# Substitutions in a nanobody against an HxlR family regulator

The target is an HxlR family transcriptional regulator from Actinomycetes.

Target sequence: MTGTSTKPGTPGDQAAPGSIVGPQRELLDQLLDKWGQLLLTSLCQQPRRFNELKRELDGITQKSLTQALRRLERNGLVERQVLKQRPIAVEYRITPLGRTLDKPFLTLLAWTADHLAEVEQHRDAYDQDSDNL

Starting nanobody, numbered sequentially rather than by an antibody scheme: QVQLVESGGGLVQAGGSLRLSCAASGFGLLIRGGHWYRQAPGKEREWVAAISTSGGRTHYADSVKGRFTISRDNAKNTVYLQMNSLKPEDTAVYYCNVDLLNLGGRVYNYWGQGTQVTVSS

Modelled complex:
Amino acid sequence: MTGTSTKPGTPGDQAAPGSIVGPQRELLDQLLDKWGQLLLTSLCQQPRRFNELKRELDGITQKSLTQALRRLERNGLVERQVLKQRPIAVEYRITPLGRTLDKPFLTLLAWTADHLAEVEQHRDAYDQDSDNL
Amino acid sequence: QVQLVESGGGLVQAGGSLRLSCAASGFGLLIRGGHWYRQAPGKEREWVAAISTSGGRTHYADSVKGRFTISRDNAKNTVYLQMNSLKPEDTAVYYCNVDLLNLGGRVYNYWGQGTQVTVSS
Repeated sequence: MTGTSTKPGTPGDQAAPGSIVGPQRELLDQLLDKWGQLLLTSLCQQPRRFNELKRELDGITQKSLTQALRRLERNGLVERQVLKQRPIAVEYRITPLGRTLDKPFLTLLAWTADHLAEVEQHRDAYDQDSDNL
Repeated sequence: QVQLVESGGGLVQAGGSLRLSCAASGFGLLIRGGHWYRQAPGKEREWVAAISTSGGRTHYADSVKGRFTISRDNAKNTVYLQMNSLKPEDTAVYYCNVDLLNLGGRVYNYWGQGTQVTVSS
């Protein structure tokens, strides 16, 4: 007789091994996106229109810019504002929530400034080892 | 808009001390390396001190060695100049000059607006 009395799920169920995305993980991945970071940096300086952003972000495609702006808007980090209807004029601006990312991003930049020389030493050692080529 | 804000200047008697601060404002901008310059009335602007990007190397003009200390705090994005044993000839407008690194990896050089230091005898 298999008297396994398994209780229903435990409080605070953990994600199964191999889980790919949770809401917090998704947000973290989106914040590490290069275009998202550059957009927030630009929009913190001043509100900008789509074509201004495309010109400022060298190498970005219209598709990539559209997708990055949508992600930022969906996360509440950037807002889109219609300035007038005829002809339609739209600008983007950083939100108060978006501005709170300054400290986390500054912390990452500070780390890179403090440790780049050590990291480069490790890179050089790795690249000199032919087994890693 | 990028702004460098100097503070900590003022009037002090000879032998006194002041600490100047230079803070960068703006989103995602890190001070890489920093310099202090000064300009006395009727004189050309002169270099005073420098601190490397890592903070591990500091350099000073001969006229301030042993009395002034440059430092920085990356978490506060600020460069400091501690000025001890001040002399009347240290009277000048002090300017910070820094390289700012943005999240895109670009570096820009900026000057502060200056802060007055007056040392009375």

Nothing here has been measured at the bench: all structures and effects on binding are computed predictions.

## Phenylalanine 27 to isoleucine

Changing the binder's phenylalanine 27 to isoleucine is predicted to be tolerated, ranking about level with the starting design. In CDR1, Phe27 nestles among the target's Leu40, Thr41, Cys44, Ile94, Arg99, Leu101, Asp102 and Phe105. Isoleucine may preserve enough hydrophobic character for this site, but the mutant cannot be placed reliably. The starting design remains the baseline.

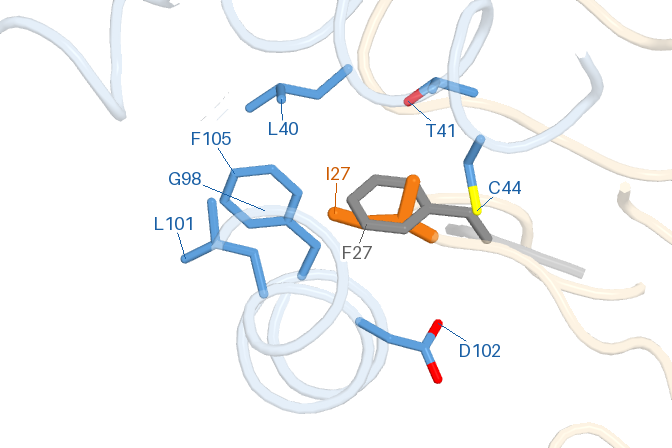
Phenylalanine 27 to isoleucine, with the old side chain gray, the new one orange, and target residues including Leu40, Cys44 and Phe105 blue. Here and below, any dashes link polar atoms that lie close in one sampled model; the description keeps to bonds found in a majority of the models.

## Glycine 26 to arginine, phenylalanine 27 to lysine, leucine 30 to tyrosine

This triple CDR1 mutant ranks lower than the baseline. Before the change, binder Gly26 only grazes target Asp102, while binder Leu30 rests on the target's helical Leu106, Leu109 and Ala110. The new pose is uncertain. Putting a charge in place of the Phe27 ring is a plausible cost, though any of the substitutions could contribute.

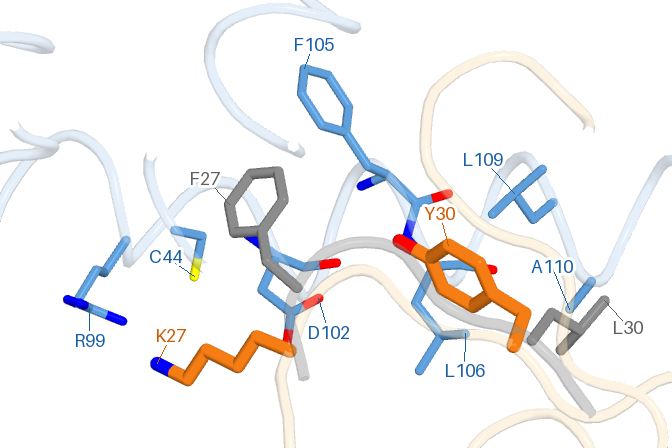
Phenylalanine 27 to lysine and leucine 30 to tyrosine, overlaid on the baseline pose near target Phe105, Leu106 and Leu109.

## Leucine 29 to glycine, leucine 30 to isoleucine, leucine 103 to tryptophan

Replacing these three binder leucines is predicted to destabilize the complex. Leu29 makes only glancing contact with target Leu106, but Leu30 and CDR3's Leu103 both lean on target Leu109, with Leu103 also reaching target Phe105. No dependable pose emerges. Isoleucine and tryptophan are still hydrophobic, so the trouble may be their shape, or a loop loosened by glycine.

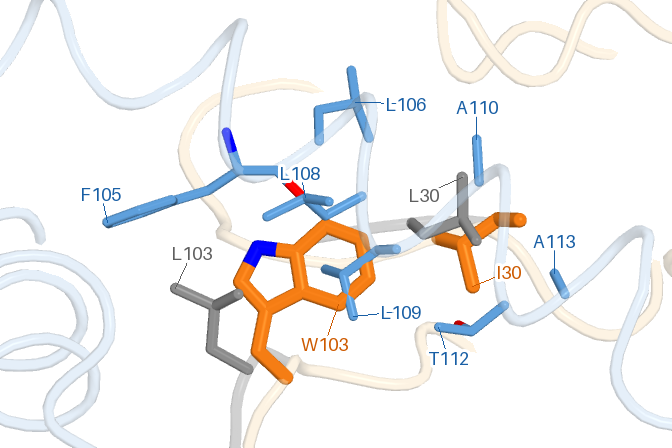
Leucine 103 to tryptophan and leucine 30 to isoleucine, overlaid on the baseline pose beside target Phe105, Leu106 and Leu109.

## Phenylalanine 27 to tyrosine, leucine 30 to lysine

With tyrosine at 27 and lysine at 30, the binder ranks lower. Both bring polar groups to largely nonpolar contacts: a hydroxyl on the ring beside target Phe105, and a charge where leucine meets target Leu109. Either could be unfavorable, and the mutant's own contacts are unresolved.

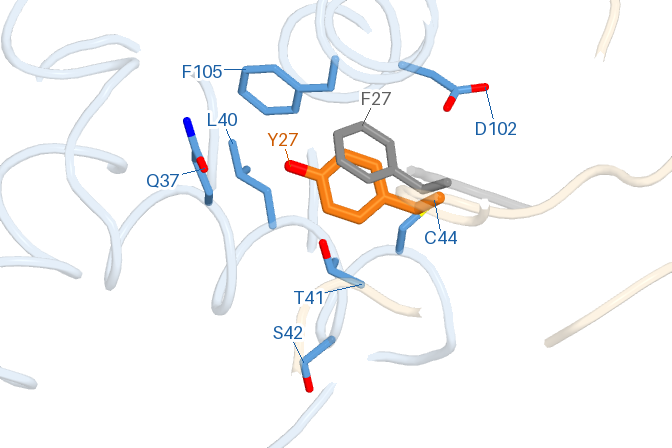
Phenylalanine 27 to tyrosine, superimposed on the baseline pose among target Leu40, Thr41, Cys44 and Phe105.

## Leucine 30 to valine, leucine 103 to tyrosine

The predicted effect of this pair is damaging. Both binder leucines normally cover target Leu109. Valine has a shorter reach, and tyrosine is bulkier and more polar, so the fit against that helix may suffer, although the modelled pose is too doubtful to confirm it.

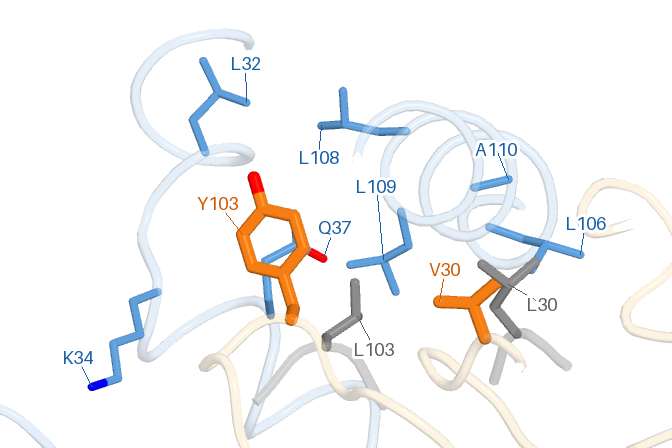
Leucine 103 to tyrosine and leucine 30 to valine, with target Gln37, Leu106, Leu108 and Leu109.

## Phenylalanine 27 to aspartate

Aspartate at binder position 27 is enough by itself to lower the ranking. The mutant has no reliable pose, but the old contacts suggest a reason. A short, charged side chain would give up the ring's packing against target Leu40 and Phe105 and bring a negative charge near target Asp102. The contrast with isoleucine points to a preference for hydrophobic residues.

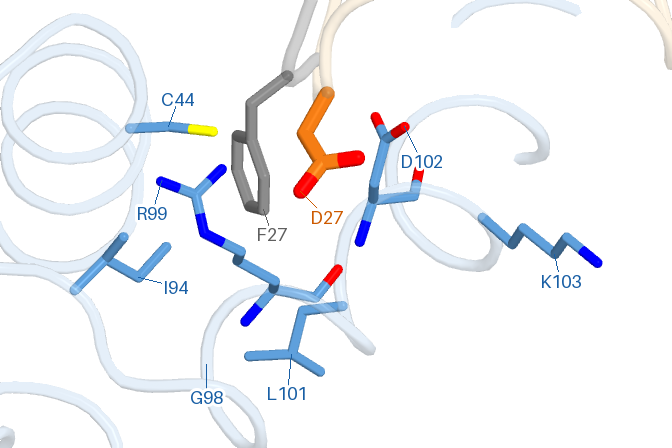
Phenylalanine 27 to aspartate, overlaid on the baseline pose near target Cys44, Arg99 and Asp102.

## Glycine 26 to arginine, glycine 28 to aspartate

Giving both binder glycines charged side chains is predicted to destabilize the complex. In the baseline, Gly26 brushes target Asp102 and the Gly28 backbone hydrogen-bonds to it. The new aspartate might repel that residue, or the loop might lose useful flexibility. The mutant's placement is too uncertain to decide.

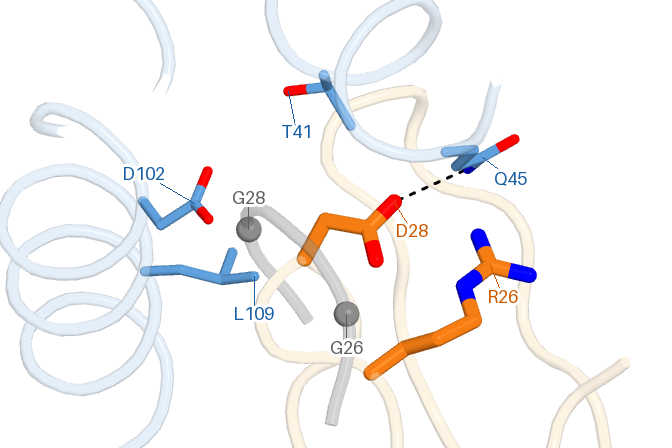
Glycine 28 to aspartate and glycine 26 to arginine, with target Thr41, Gln45 and Asp102.

## Phenylalanine 27 to threonine, leucine 29 to valine

These two smaller side chains leave the mutant ranked below the baseline. Its contacts cannot be assigned with confidence. Binder Leu29 hardly meets the target while Phe27 is well surrounded, so trading the ring for a small polar group is the likelier cause.

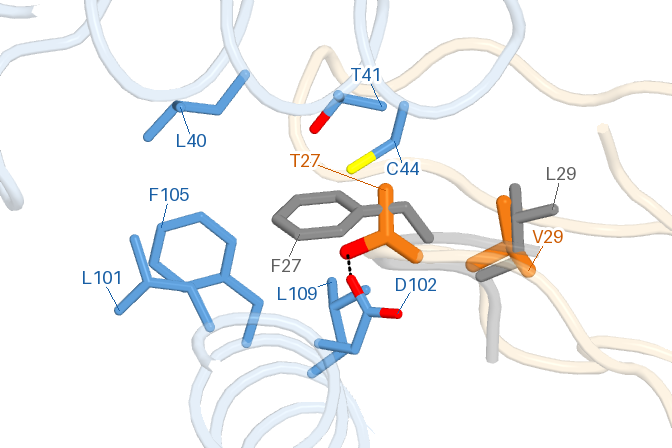
Phenylalanine 27 to threonine and leucine 29 to valine, near target Leu40, Thr41 and Phe105.

## Leucine 103 to methionine

Methionine at binder position 103 is predicted to be tolerated, with essentially no change in rank. It keeps leucine's contacts with target Phe105 and Leu109 and also reaches Gln37. A flexible nonpolar chain of similar size seems to do the same job, and the starting design stays the baseline.

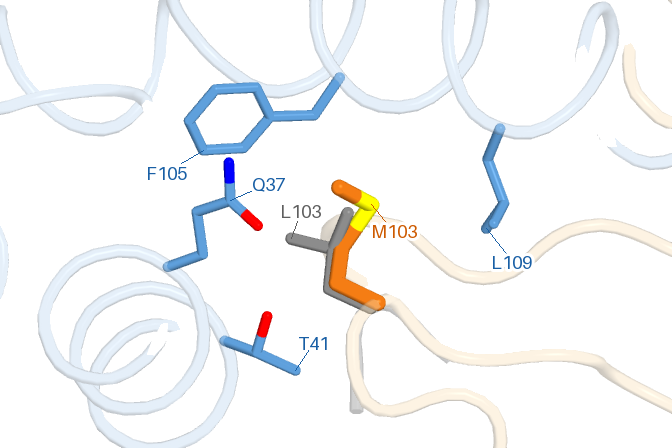
Leucine 103 to methionine, beside target Gln37, Phe105 and Leu109.

## Glycine 26 to tyrosine, arginine 32 to tyrosine

The mutant with these two CDR1 tyrosines ranks far higher and becomes the baseline. Their own contacts do not explain it: Tyr26 only skims target Asp102, as glycine does, and position 32 has no persistent contact before or after.

The pose shifts, however. Binder Leu29 now lies against target Thr41, and binder Asn102 settles on target Gln37 and hydrogen-bonds to its backbone. The benefit may come indirectly from reseating the loops, and neither tyrosine can be credited alone.

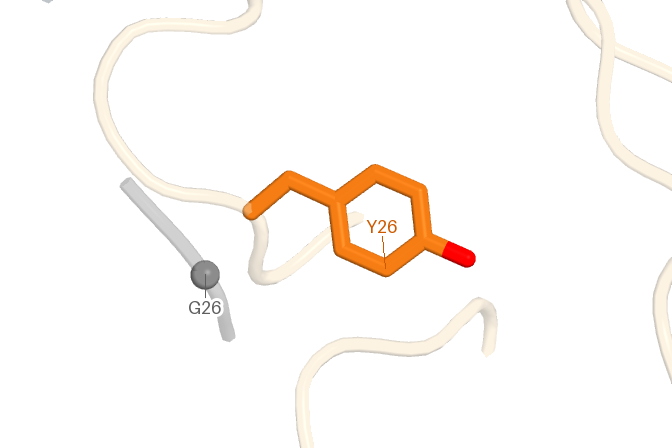
Glycine 26 to tyrosine, with no target residue close enough to draw.

## Arginine 106 to tyrosine, tyrosine 108 to tryptophan

This CDR3 pair ranks about even with the new baseline and is not kept. Binder Arg106 touches target Leu38 and hydrogen-bonds to the Glu56 backbone; tyrosine keeps Leu38 and adds Lys34 but gives up the bond. Tryptophan at 108 turns a faint contact into packing against target Leu38 and Thr41. Meanwhile, binder Phe27 loses target Thr41 and binder Asn102 loses target Gln37, so gains and losses appear to cancel.

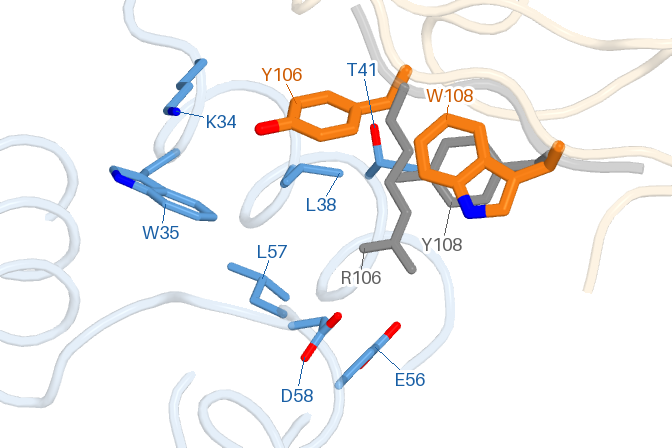
Arginine 106 to tyrosine and tyrosine 108 to tryptophan, with target Lys34, Leu38, Thr41 and Glu56.

## Leucine 30 to valine, glycine 104 to glutamate

Together, these substitutions are predicted to be severely damaging. Binder Leu30 normally covers target Leu106, Leu109 and Ala110, while CDR3's Gly104 just reaches target Lys34 and Gln37. Valine may underfill the first site and glutamate may crowd the second, but there is no trustworthy pose to check.

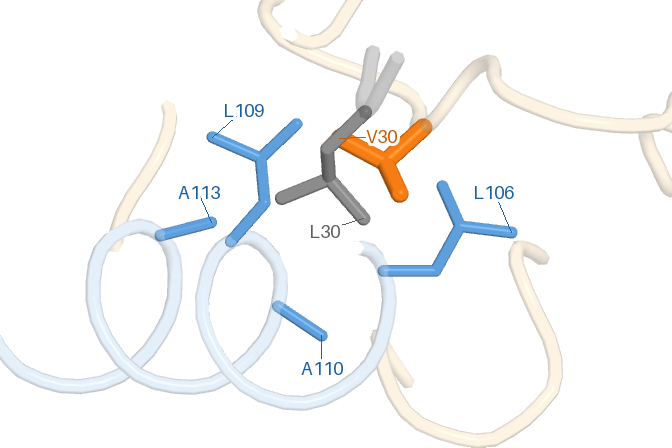
Leucine 30 to valine, near target Leu106, Leu109 and Ala110.

## Phenylalanine 27 to arginine, leucine 30 to tryptophan, leucine 103 to histidine

This triple mutant ranks far lower. It alters the binder's main hydrophobic anchors at once, including Leu103, which in this baseline lies against target Gln37, Phe105, Leu108 and Leu109. The new arrangement is unresolved. Charge at 27, bulk at 30 and polarity at 103 could each disrupt the nonpolar fit.

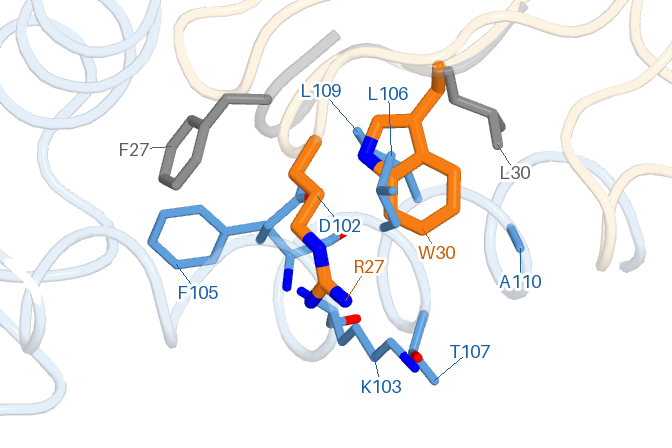
Phenylalanine 27 to arginine and leucine 30 to tryptophan, superimposed on the baseline pose by target Asp102, Phe105 and Leu109.

## Serine 54 to proline

Proline at position 54, in CDR2, is predicted to stabilize the complex and is carried forward. Serine scarcely reaches target Ala113, whereas proline sits against Leu116. Elsewhere, binder Tyr108 gains contact with target Thr41. The nonpolar ring suits a leucine neighbor, and its restricted backbone may also steady the loop.

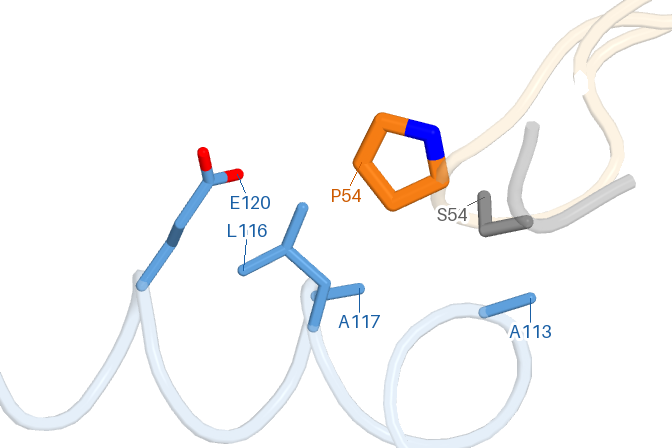
Serine 54 to proline, with target Ala113, Leu116 and Ala117.

## Leucine 101 to tyrosine

The ranking falls when the binder's leucine 101 becomes tyrosine, so leucine stays. Either side chain contacts target Leu109, but in the mutant the neighboring binder Asn102 loses its packing against target Gln37 and Leu38. Accommodating the larger ring may displace this part of CDR3.

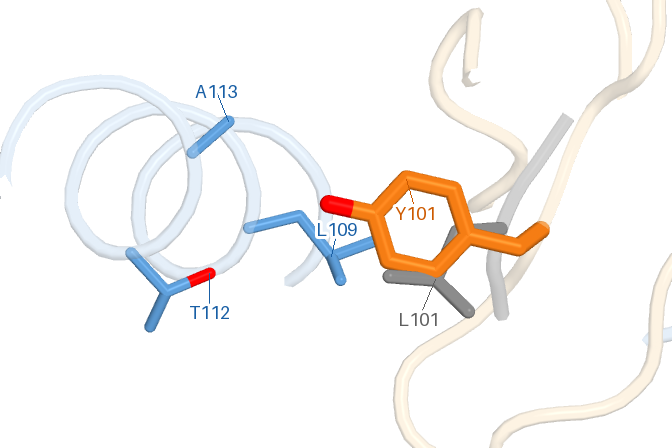
Leucine 101 to tyrosine, beside target Leu109, Thr112 and Ala113.

## Glycine 28 to alanine, serine 52 to arginine, valine 107 to threonine

This combination is predicted to be advantageous, and all three substitutions enter the baseline. Binder Ala28 retains the backbone hydrogen bond to target Asp102 and adds packing against Phe105. Positions 52 in CDR2 and 107 in CDR3 make no lasting target contact in either design. The new methyl group is the most visible explanation, but its effect is not isolated.

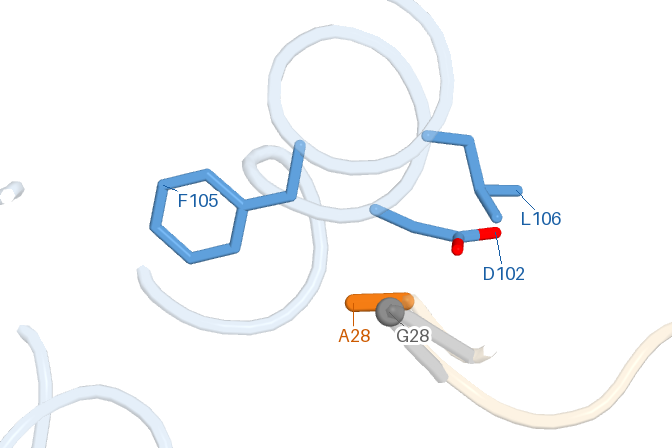
Glycine 28 to alanine, near target Asp102, Phe105 and Leu106.

## Alanine 28 to asparagine, tyrosine 32 to leucine

With asparagine at 28 and leucine at 32, the binder ranks far lower and the mutant is set aside. The contacts do not account for this. Asn28 keeps alanine's interactions and adds hydrogen bonds to target Gln37 and Thr41, while position 32 still has no steady contact. Burying an amide may cost more than those bonds return, or Tyr32 may support the loop's shape.

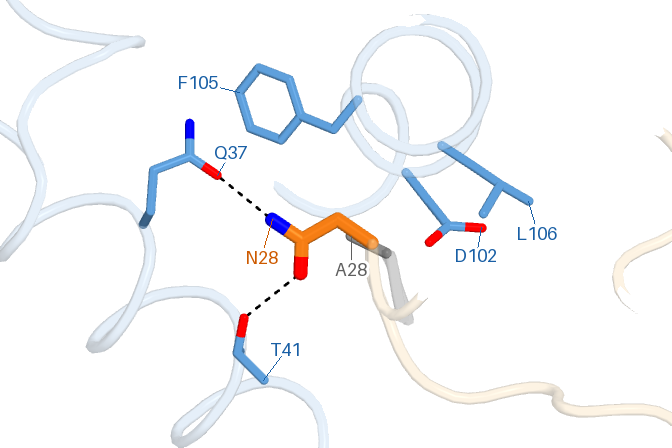
Alanine 28 to asparagine, among target Gln37, Thr41, Asp102 and Phe105.

## Tyrosine 110 to tryptophan

Tryptophan at position 110, in CDR3, is predicted to destabilize the complex greatly. Tyrosine only brushes target Gln45, and tryptophan holds no consistent contact. The pose moves, and the binder's framework Asn74 loses its packing against target Ala110. This suggests that a peripheral residue can influence how the whole nanobody sits.

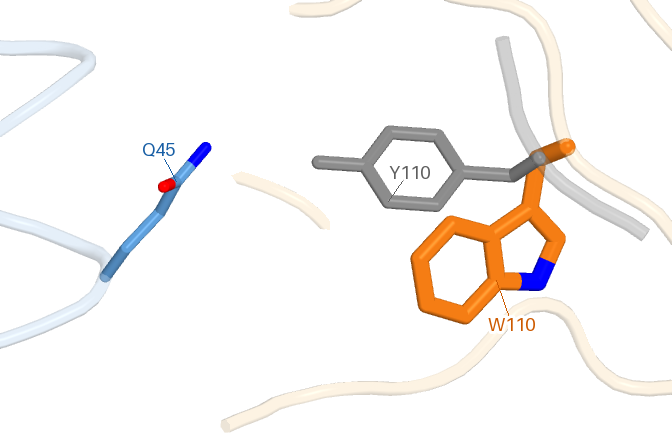
Tyrosine 110 to tryptophan, with target Gln45.

## The final design and what the target favors

The best design ranks far higher than the start. It carries glycine 26 to tyrosine, glycine 28 to alanine, arginine 32 to tyrosine, serine 52 to arginine, serine 54 to proline and valine 107 to threonine, and its interface is predicted with confidence.

Final sequence: QVQLVESGGGLVQAGGSLRLSCAASYFALLIYGGHWYRQAPGKEREWVAAIRTPGGRTHYADSVKGRFTISRDNAKNTVYLQMNSLKPEDTAVYYCNVDLLNLGGRTYNYWGQGTQVTVSS

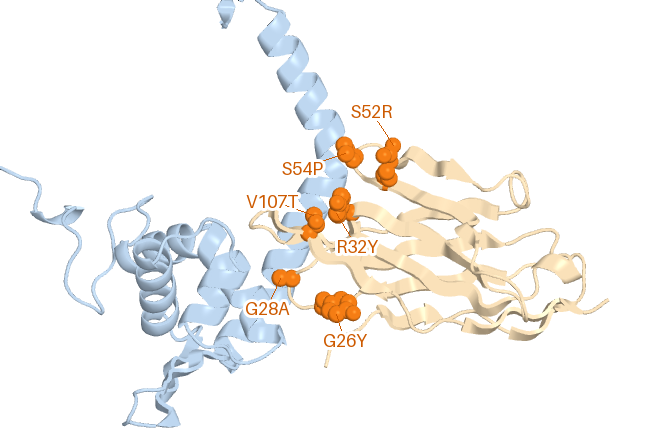
The final complex, with the target pale blue, the binder pale orange and the substituted side chains as orange spheres.

The predictions favor a hydrophobic core laid against the target's helices. Binder position 27 suits a sizable nonpolar residue, with phenylalanine retained and isoleucine tolerated in rank, though uncertain in pose. Leucines at binder positions 30, 101 and 103 gather around target Leu109, and methionine is acceptable at 103. A small residue at 28 fits beside target Phe105 while its backbone bonds to Asp102, and proline at 54 extends the interface to target Leu116.

Polar binder residues complete the modelled interface: Asn102 hydrogen-bonds to target Gln37 and Thr41, Arg106 to the backbone of target Glu56, and Asn74 to target Asp114. The predictions also favor keeping the binder's Tyr26 and Tyr32 as a pair, along with Tyr110, despite how little they touch the target.

They disfavor aspartate at binder position 27, tyrosine at 101 and tryptophan at 110. With less certainty, because the substitutions come in groups, they also disfavor other polar residues at 27, replacing Leu30, aromatic rings at 103, and aspartate or asparagine at 28.